# Antibody Fv contacts on a helical face of a death-on-curing family toxin

A lone methionine sits among leucines and an isoleucine on the helical face examined here, with charged residues around them. The target is a type II toxin-antitoxin system death-on-curing family toxin from Bacteroidota, and the binder is an antibody Fv. All structures and effects described here are computed, and none comes from a binding experiment.

Target sequence: MEYLTKKDIILINQMTIKQHGGNFVPPFNFLNESTVDYLIEAVGGELFGTPVYPKISDKAGLYMFNIISGHAFQDGNKRTGLEVVLLFLKLNDSILK

Starting Fv: VH: EVQLVESGGGLVQPGGSLRLSCAASGFTISSYSIHWVRQAPGKGLEWVGAIILDFDSTNYADSVKGRFTISADTSKNTAYLQMNSLRAEDTAVYYCARIRGAYSFDAMAYWGQGTLVTVSS VL: DIQMTQSPSSLSASVGDRVTITCRASQVINNDLAWYQQKPGKAPKLLIYAADKLQSGVPSRFSGSGSGTDFTLTISSLQPEDFATYYCQQYYSIPVTFGQGTKVEIK

The predicted pose of the binder on its target:
């Protein structure tokens, strides 16, 4: 299972703002940085050796929920959330089969 | 299994050119950044540059900027390091590497075996 | 550029010893610090990422600590296969930079 890093998510938000416009507050455009920190720790997390989010769809949902509903960034959350999930699914395409 | 295999190293004269290849298997390079790191004989590690294919973005160390070009051919799942205007200080083992994440700069979890480039008159 | 300084440059140790290697960054790099092991003629192998997180397949005798500018790699009980050169690396900013290395030799 291949996971995105915090730096990947930051870069995707930066690129979507650059391409589509929107508000950007330096240095990384965070509104709720802690929701991204939680996301990174939780998405691959295990409890007693068992994955907390075992399905790839559950993990994708966690990425999207924390970025969009968690209001991770000042702007571009919906597009960032979508692009993050698309990349996550792309990285793990062989597992989906 | 993720694997990277460098090739194309050899002996070249100062001012010459050489192209290195980094053949990837077990993952699709279009989804990742690919990094080049070199190590002069008996010396430490030096980052050379990287490519992020999805953003068509390249970055280079100042020591090689303007002389080296990183590119990729996704149909061959292969990255390239084109080295021009080679100097004696470019003599090194050249590694390609993939990071833990996809696009950004992170710890390099996967390395090739390296290929030796010797620049000598 | 962020300069990474390792200490010591080399050390001699016996099997079973606890080994500690330090790495200092010239500016704050948060947790963006990796440790690598390299044996002669081989590529570096990632041991630790994010300052204190163990890479998959790496023995638990390796651990990392620190944040900001000062970082430590610890080998709790040195094994024969641990005699190698160790590098720290920052990935906080471009260019990513490595420490000069620490050679761990058999006593």
């Amino acid at each position: 299972m291949e996971y995105l890093t915090k730096k990947d998510i930051i870069l995707i938000n930066q690129m979507t703002i650059k391409q589509h416009g929107g508000n950007f507050v330096p240095p990384f455009n965070f509104l709720n940085e802690s929701t991204v920190d939680y996301l990174i720790e939780a998405v691959g997390g295990e409890l007693f050796g068992t994955p907390v989010y075992p399905k790839i769809s559950d993990k994708a949902g966690l990425y999207m929920f924390n970025i969009i509903s968690g209001h991770a960034f000042q702007d571009g959350n919906k597009r960032t959330g979508l692009e993050v999930v698309l990349l996550f699914l792309k990285l793990n395409d062989s597992i989906l089969k | 299994e993720v694997q990277l295999v460098e090739s194309g190293g050899g002996l070249v004269q100062p001012g010459g050119s050489l192209r290195l290849s980094c053949a990837a298997s077990g993952f699709t390079i279009s989804s990742y950044s690919i990094h080049w790191v070199r190590q002069a004989p008996g010396k430490g590690l030096e980052w050379v540059g990287a490519i992020i294919l999805d953003f068509d973005s390249t970055n280079y160390a100042d020591s090689v900027k303007g002389r080296f070009t990183i590119s990729a051919d996704t149909s061959k799942n292969t990255a390239y390091l084109q080295m021009n205007s080679l100097r004696a200080e470019d003599t090194a083992v050249y590694y390609c590497a993939r990071i833990r994440g996809a696009y950004s700069f992170d710890a390099m979890a996967y390395w090739g075996q390296g290929t030796l480039v010797t620049v000598s008159s | 550029d962020i300069q990474m300084t390792q200490s010591p440059s080399s050390l001699s140790a016996s099997v079973g010893d606890r080994v500690t290697i330090t790495c200092r960054a010239s500016q704050v790099i948060n947790n963006d610090l990796a440790w690598y092991q390299q044996k002669p003629g081989k590529a570096p192998k990632l041991l630790i990422y994010a300052a204190d997180k163990l890479q998959s397949g790496v023995p638990s005798r390796f651990s990392g600590s620190g944040s900001g500018t000062d970082f430590t790699l610890t080998i709790s009980s040195l094994q024969p296969e641990d005699f190698a050169t160790y590098y720290c690396q920052q990935y906080y900013s471009i260019p990513v930079t490595f420490g000069q290395g620490t050679k761990v030799e058999i006593k």

Numbering is sequential along each chain. Binder residues are marked HC (heavy chain) or LC (light chain), and unmarked residues belong to the target. Each mutant is built from and compared with the parent sequence, the leading design at that point.

## The heavy-chain loops over the nonpolar patch

The mutant combining HC Y32F, I52V and Y110R is level with the parent sequence by the score and is not retained. In CDR-H1, HC Phe32 rests against Leu91 as the tyrosine does, suggesting that this contact needs no hydroxyl. Shortening HC Ile52 in CDR-H2 removes a marginal touch on Leu11, while HC 110 in CDR-H3 only grazes Glu2 with either side chain.

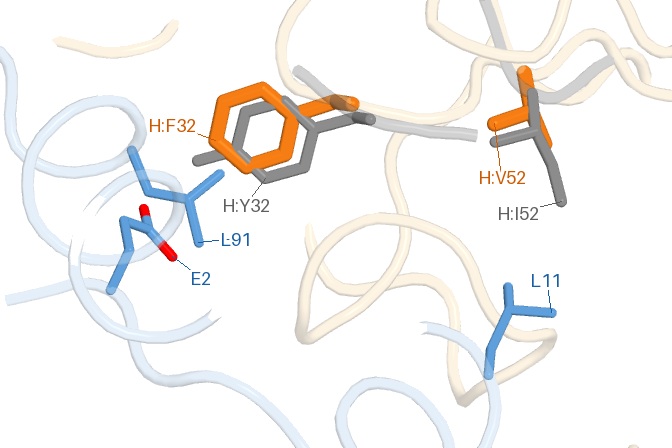
HC Y32F and I52V near Glu2, Leu11 and Leu91, with old side chains in gray, new ones in orange and target residues in blue. Each close-up shows one of several predicted models, with close polar atoms joined by dashes; the text counts only contacts that most of the models share.

Together, HC D54G, F55H and G101D are predicted to destabilize the complex, and the Fv can no longer be placed reliably. In the parent sequence, HC Asp54 forms a salt bridge with Lys90, HC Phe55 covers Leu11 and Met15, and HC Gly101 lies at the edge of contact with Asp8. Losing the ion pair, making the ring polar and bringing two acids together could each contribute.

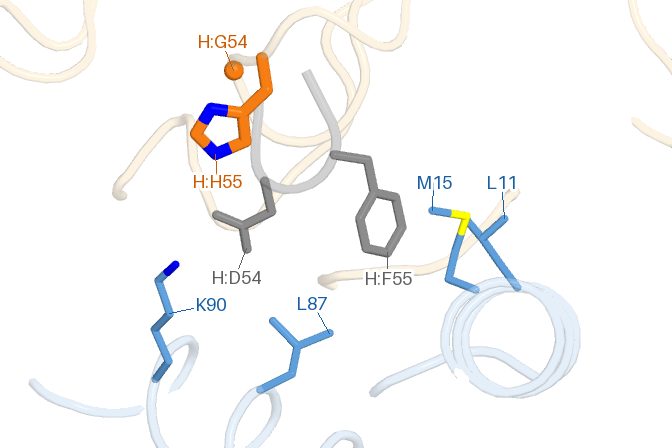
HC F55H and D54G overlaid on the parent pose, with Leu11, Met15, Leu87 and Lys90.

With HC F55E alone, predicted affinity decreases, again without a dependable binding mode. Leu11 and Met15 offer a carboxylate no partner, so the change probably trades a favorable hydrophobic contact for the cost of desolvating a charge.

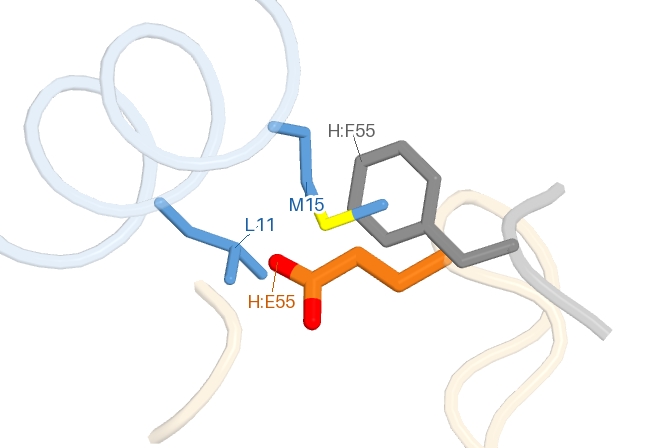
HC F55E overlaid on the parent pose, beside Leu11 and Met15.

HC S33L is expected to be a weaker binder, and its placement is uncertain. This CDR-H1 serine makes no consistent contact with the target, so contacts do not explain the result. Leucine may crowd the neighboring loops.

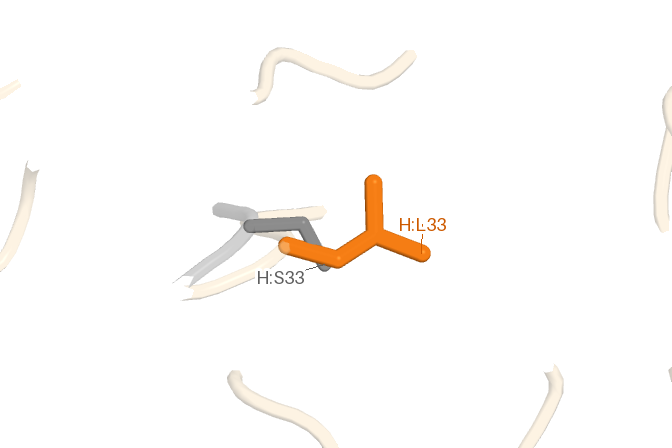
HC S33L overlaid on the parent pose, with no target residue near enough to draw.

HC Y103M is superior by the score and becomes the parent sequence. This CDR-H3 residue keeps its backbone hydrogen bond to Asp8 and its contact with Leu87, but its side chain now meets Leu11 in place of Ile12, which HC Phe55 picks up. Both side chains suit a nonpolar surface, and the gain may reflect how the neighbors settle around them in this background.

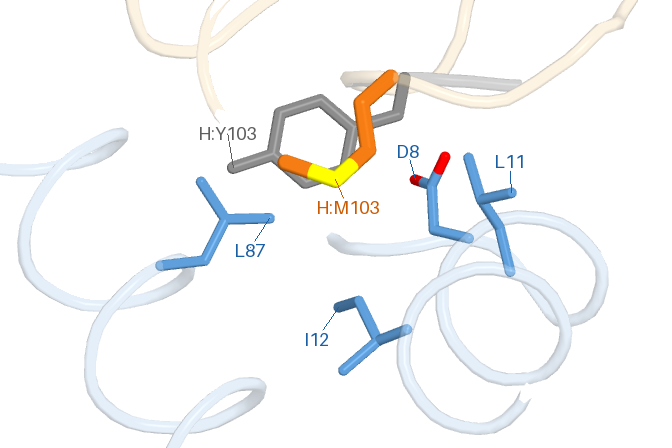
HC Y103M with Asp8, Leu11, Ile12 and Leu87.

## The Glu2 and Leu91 edge and the adjoining loops

Predicted affinity increases with HC Y32R, S57N and F105L, and all three changes are carried forward. HC Arg32 still lies against Leu91 and adds a salt bridge to Glu2, a double role suited to its aliphatic stem and charged tip. HC Asn57 reaches Met15, where serine has no regular partner, and the backbone of HC Leu105 hydrogen-bonds to Lys7, which the phenylalanine only skims.

There are costs as well. HC Arg98 gives up its own bridge to Glu2, HC Phe55 leaves Leu11, HC Ala102 loses its backbone bond to Asp8, and HC Asp54 approaches the like-charged Glu83. The net gain cannot be assigned to one change.

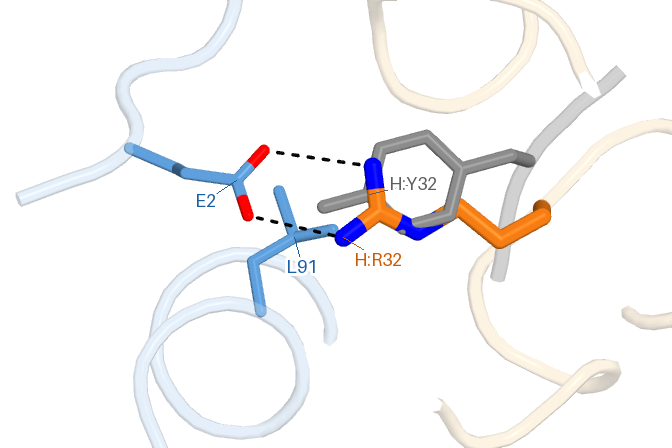
HC Y32R with Glu2 and Leu91.

HC R32L is inferior to this new parent sequence by the score. Leucine contacts Leu87 and Leu91 but cannot pair with Glu2. The Fv shifts, bringing HC Thr28 and Ser30 into hydrogen bonds with Lys90 and drawing HC Phe55 off Ile12. The added contacts apparently do not repay the lost salt bridge and altered pose.

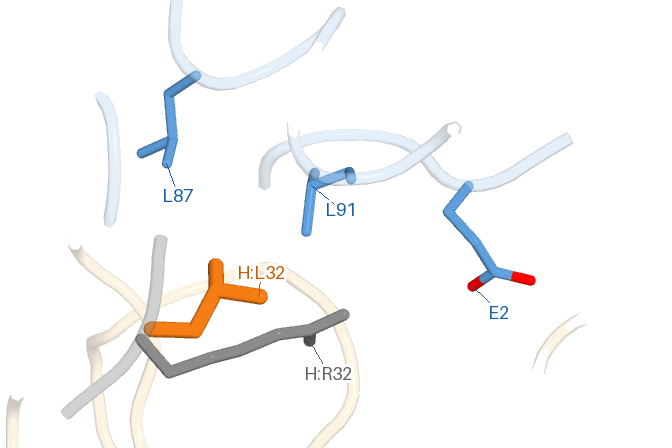
HC R32L with Glu2, Leu87 and Leu91.

HC F55Y leaves predicted affinity essentially unchanged, so phenylalanine stays. The tyrosine ring still covers Ile12 and Met15 and gains a hydrogen bond to Glu83, but loses the packing and backbone hydrogen bond that phenylalanine now makes with Gln19. The exchange seems even, with an aromatic ring on the nonpolar patch in both cases.

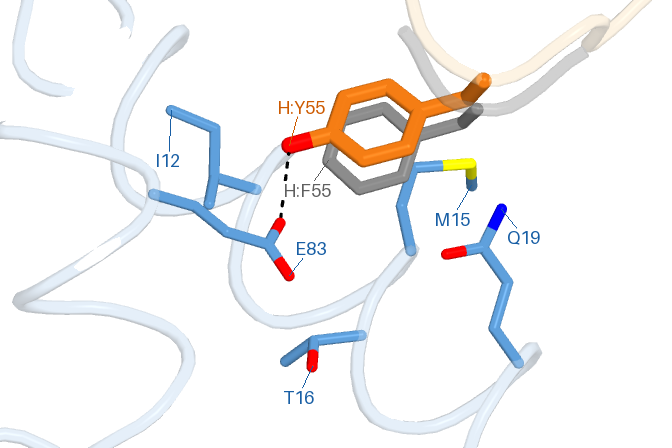
HC F55Y with Ile12, Met15, Thr16, Gln19 and Glu83.

Pairing HC R32S with LC Y91F gives a mutant expected to bind more weakly. Serine reaches neither Glu2 nor Leu91, and the Fv moves. HC Arg98 recovers its bridge to Glu2, but HC Phe55 again loses Ile12. LC 91 in CDR-L3 only brushes Lys7 with either ring, making the heavy-chain change the likelier cause.

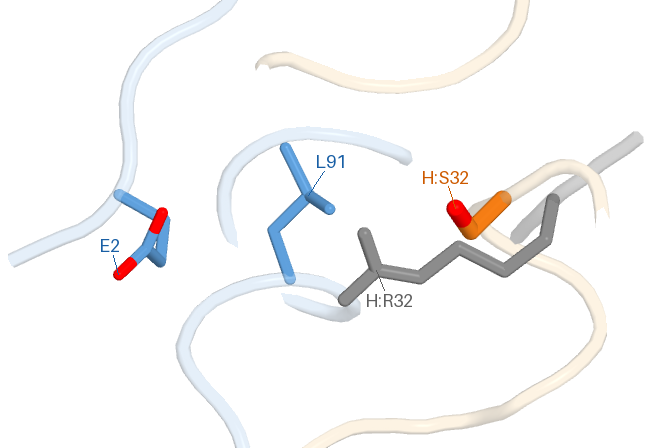
HC R32S with Glu2 and Leu91.

For HC S30R with A102V, predicted affinity falls. HC Arg30 presses against Lys90, which serine hardly reaches, and so brings two positive charges together. HC Val102 adds Leu4 to the Leu91 contact of alanine, but the adjacent HC Met103 loses its backbone bond to Asp8. Repulsion, a displaced CDR-H3 backbone or both may be responsible.

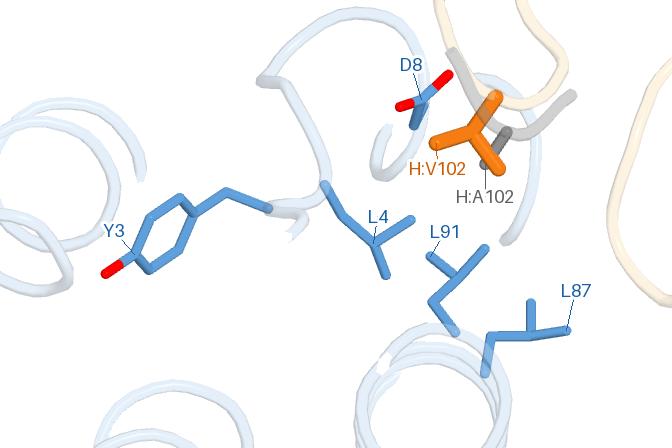
HC A102V with Tyr3, Leu4, Asp8, Leu87 and Leu91.

## CDR-H2 and CDR-H1 along the target helices

HC F55R is predicted to destabilize the complex severely, and no credible arrangement emerges. The change removes the ring that lies across Ile12, Met15 and Gln19. Since glutamate also fares poorly here while tyrosine is tolerated, the position appears to favor an uncharged aromatic over a charge of either sign, despite the nearby Glu83.

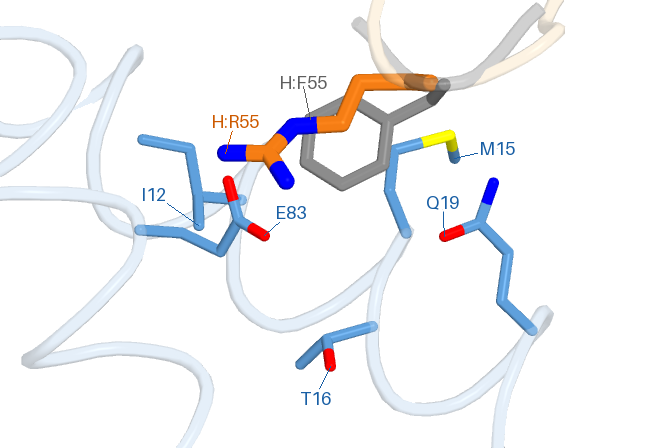
HC F55R overlaid on the parent pose, with Ile12, Met15, Thr16, Gln19 and Glu83.

The HC R32E and I52L mutant is far inferior by the score, with its position on the target unresolved. Glutamate puts a negative charge where arginine pairs with Glu2, so repulsion is a plausible cause. Leucine also alters the branching of HC Ile52, which by now contacts Leu11, and the two effects cannot be separated.

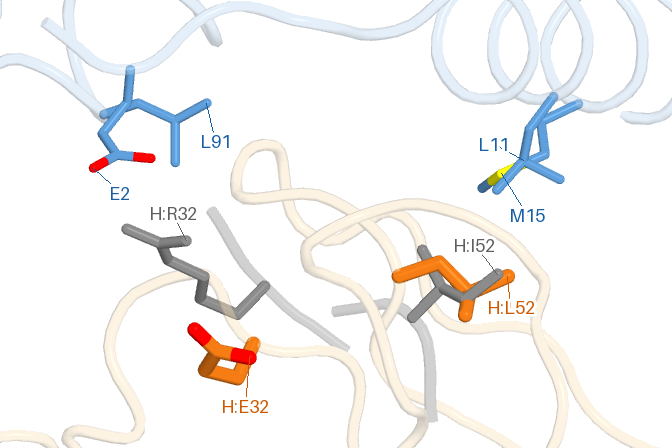
HC R32E and I52L with Glu2, Leu11, Met15 and Leu91.

A weaker binder is expected from HC I52W with D54L. Although larger than isoleucine, tryptophan makes less contact with Leu11. HC Leu54 finds Leu87 and ends the repulsion with Glu83, but sacrifices the Lys90 salt bridge, and HC Met103 loses the Ile12 contact it has in the parent sequence. Extra hydrophobic bulk does not seem to compensate.

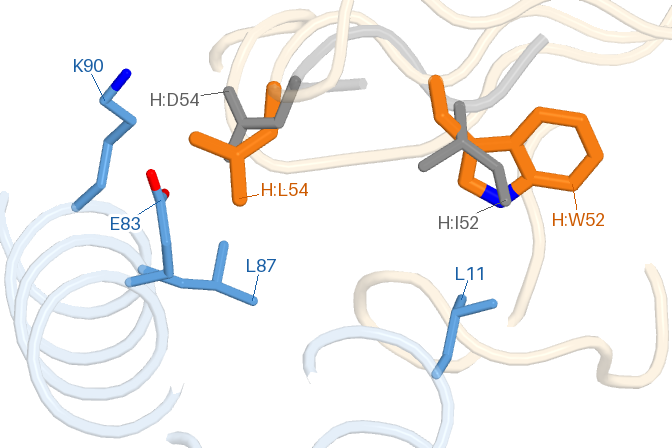
HC D54L and I52W with Leu11, Glu83, Leu87 and Lys90.

Predicted affinity decreases sharply for HC S30F, S31N and A102G, and the modelled docking is unreliable. In the parent sequence, HC Ser30 borders Lys90, HC Ser31 fits against Lys90 and Leu91, and HC Ala102 touches Leu91. Larger CDR-H1 residues may lack room, while glycine removes a methyl contact and may loosen CDR-H3.

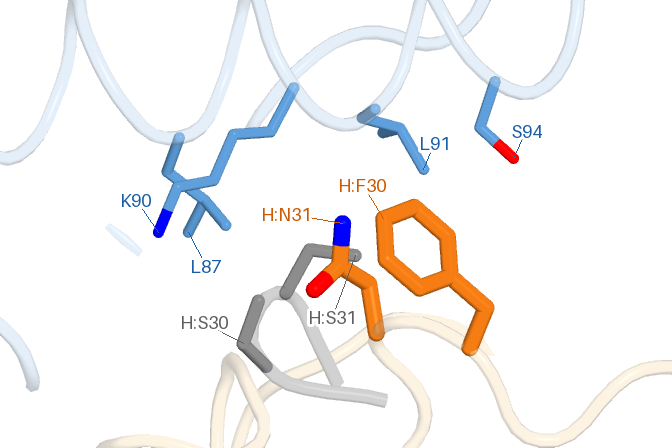
HC S31N and S30F with Leu87, Lys90, Leu91 and Ser94.

## The Lys7 and Asp8 region and the far rim

HC M103Y with LC D32Q is predicted to stabilize the complex greatly, and this mutant becomes the parent sequence. The restored tyrosine keeps the backbone bond to Asp8 and spans Met15 as well as Ile12 and Leu87. In CDR-L1, LC Gln32 replaces a salt bridge to Lys7 with a neutral hydrogen bond. Elsewhere, HC Ser30 bonds to Lys90, HC Ile52 meets Met15 and HC Ala102 meets Leu87.

Because methionine outscores tyrosine in the earlier background, tyrosine is not simply the better residue. The gain may come from the light-chain change, from a closer fit of the ring among the altered loops, or from both.

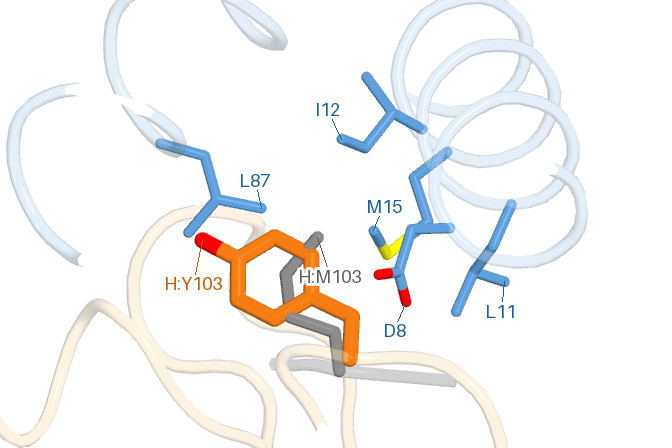
HC M103Y with Asp8, Leu11, Ile12, Met15 and Leu87.

The combination of HC D56N, N57H and S104R is expected to be a much weaker binder and yields no trustworthy pose. In the parent sequence, HC Asp56 is peripheral to Gln19 and HC Asn57 contacts Met15. HC Ser104 nestles against Lys7 and Asp8, bonding to the latter through both backbone and side chain. Arginine there may be too large and may repel Lys7, although the CDR-H2 changes could also contribute.

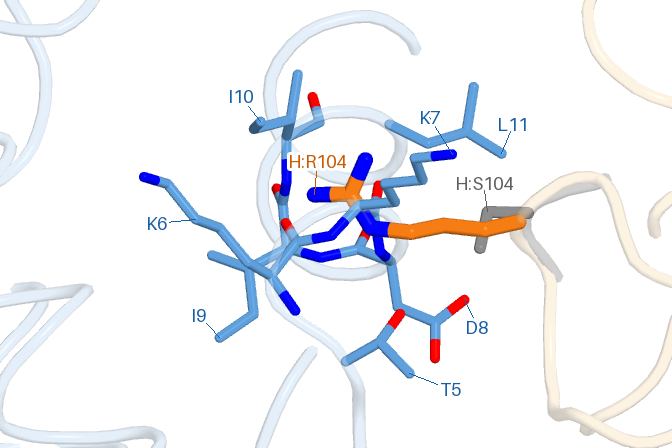
HC S104R overlaid on the parent pose, with the target segment from Thr5 to Leu11.

By the score, HC R32F is far inferior, and the Fv has no well-defined placement. Phenylalanine might cover Leu91 but cannot keep the Glu2 salt bridge. It is tolerated in the first mutant, whose parent has HC Arg98 paired with Glu2, which suggests that the interface has since come to depend on HC Arg32.

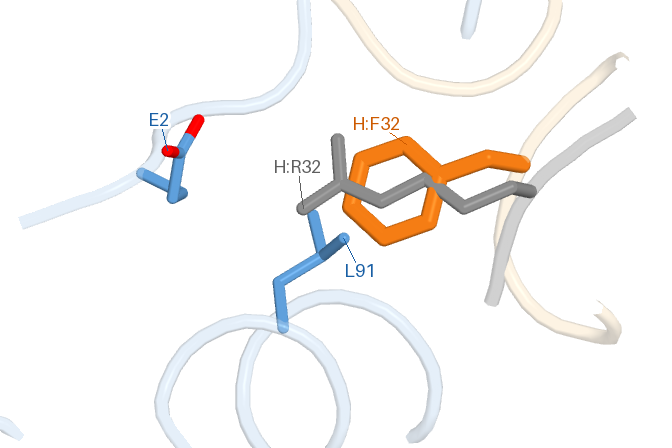
HC R32F with Glu2 and Leu91.

## The resulting interface

The best design overall is the mutant made by HC M103Y and LC D32Q. It differs from the starting Fv by HC Y32R, S57N and F105L and LC D32Q. It is far superior to the start by the score, and its interface is predicted with confidence.

Final Fv: VH: EVQLVESGGGLVQPGGSLRLSCAASGFTISSRSIHWVRQAPGKGLEWVGAIILDFDNTNYADSVKGRFTISADTSKNTAYLQMNSLRAEDTAVYYCARIRGAYSLDAMAYWGQGTLVTVSS VL: DIQMTQSPSSLSASVGDRVTITCRASQVINNQLAWYQQKPGKAPKLLIYAADKLQSGVPSRFSGSGSGTDFTLTISSLQPEDFATYYCQQYYSIPVTFGQGTKVEIK

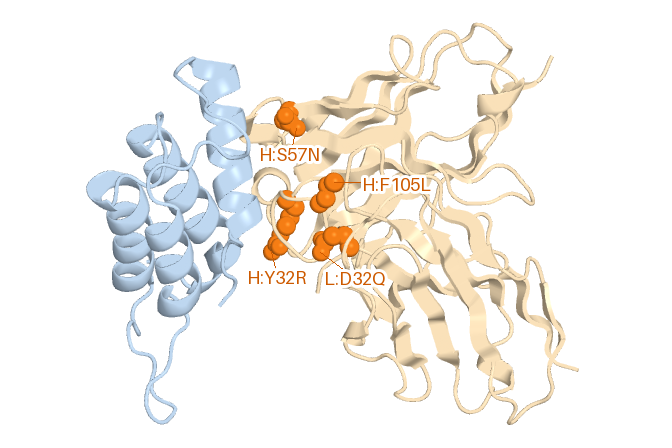
The whole final complex, with the target in pale blue, the binder in pale orange and side chains that differ from the start as orange spheres.

The predictions favor a hydrophobic center with specific polar contacts at its rim. Ile12, Met15 and Leu87 are best covered by an uncharged aromatic at HC 55 and a large hydrophobic residue at HC 103, tyrosine in the final context. HC Ile52 and Asn57 flank Met15.

At the rim, the models favor arginine at HC 32 to span Leu91 and Glu2, and aspartate at HC 54 to pair with Lys90. Asp8 takes hydrogen bonds from the CDR-H3 backbone and HC Ser104, while Lys7 is compatible with neutral glutamine at LC 32. Small residues appear preferable at HC 30, 31, 33, 102 and 104, although only HC 33 is tested alone.

The predictions argue against a charge at HC 55, against replacing HC Arg32 once it holds Glu2, and against like charges facing Glu2, Lys7 or Lys90. They also discourage adding bulk at the expense of an existing salt bridge or backbone hydrogen bond.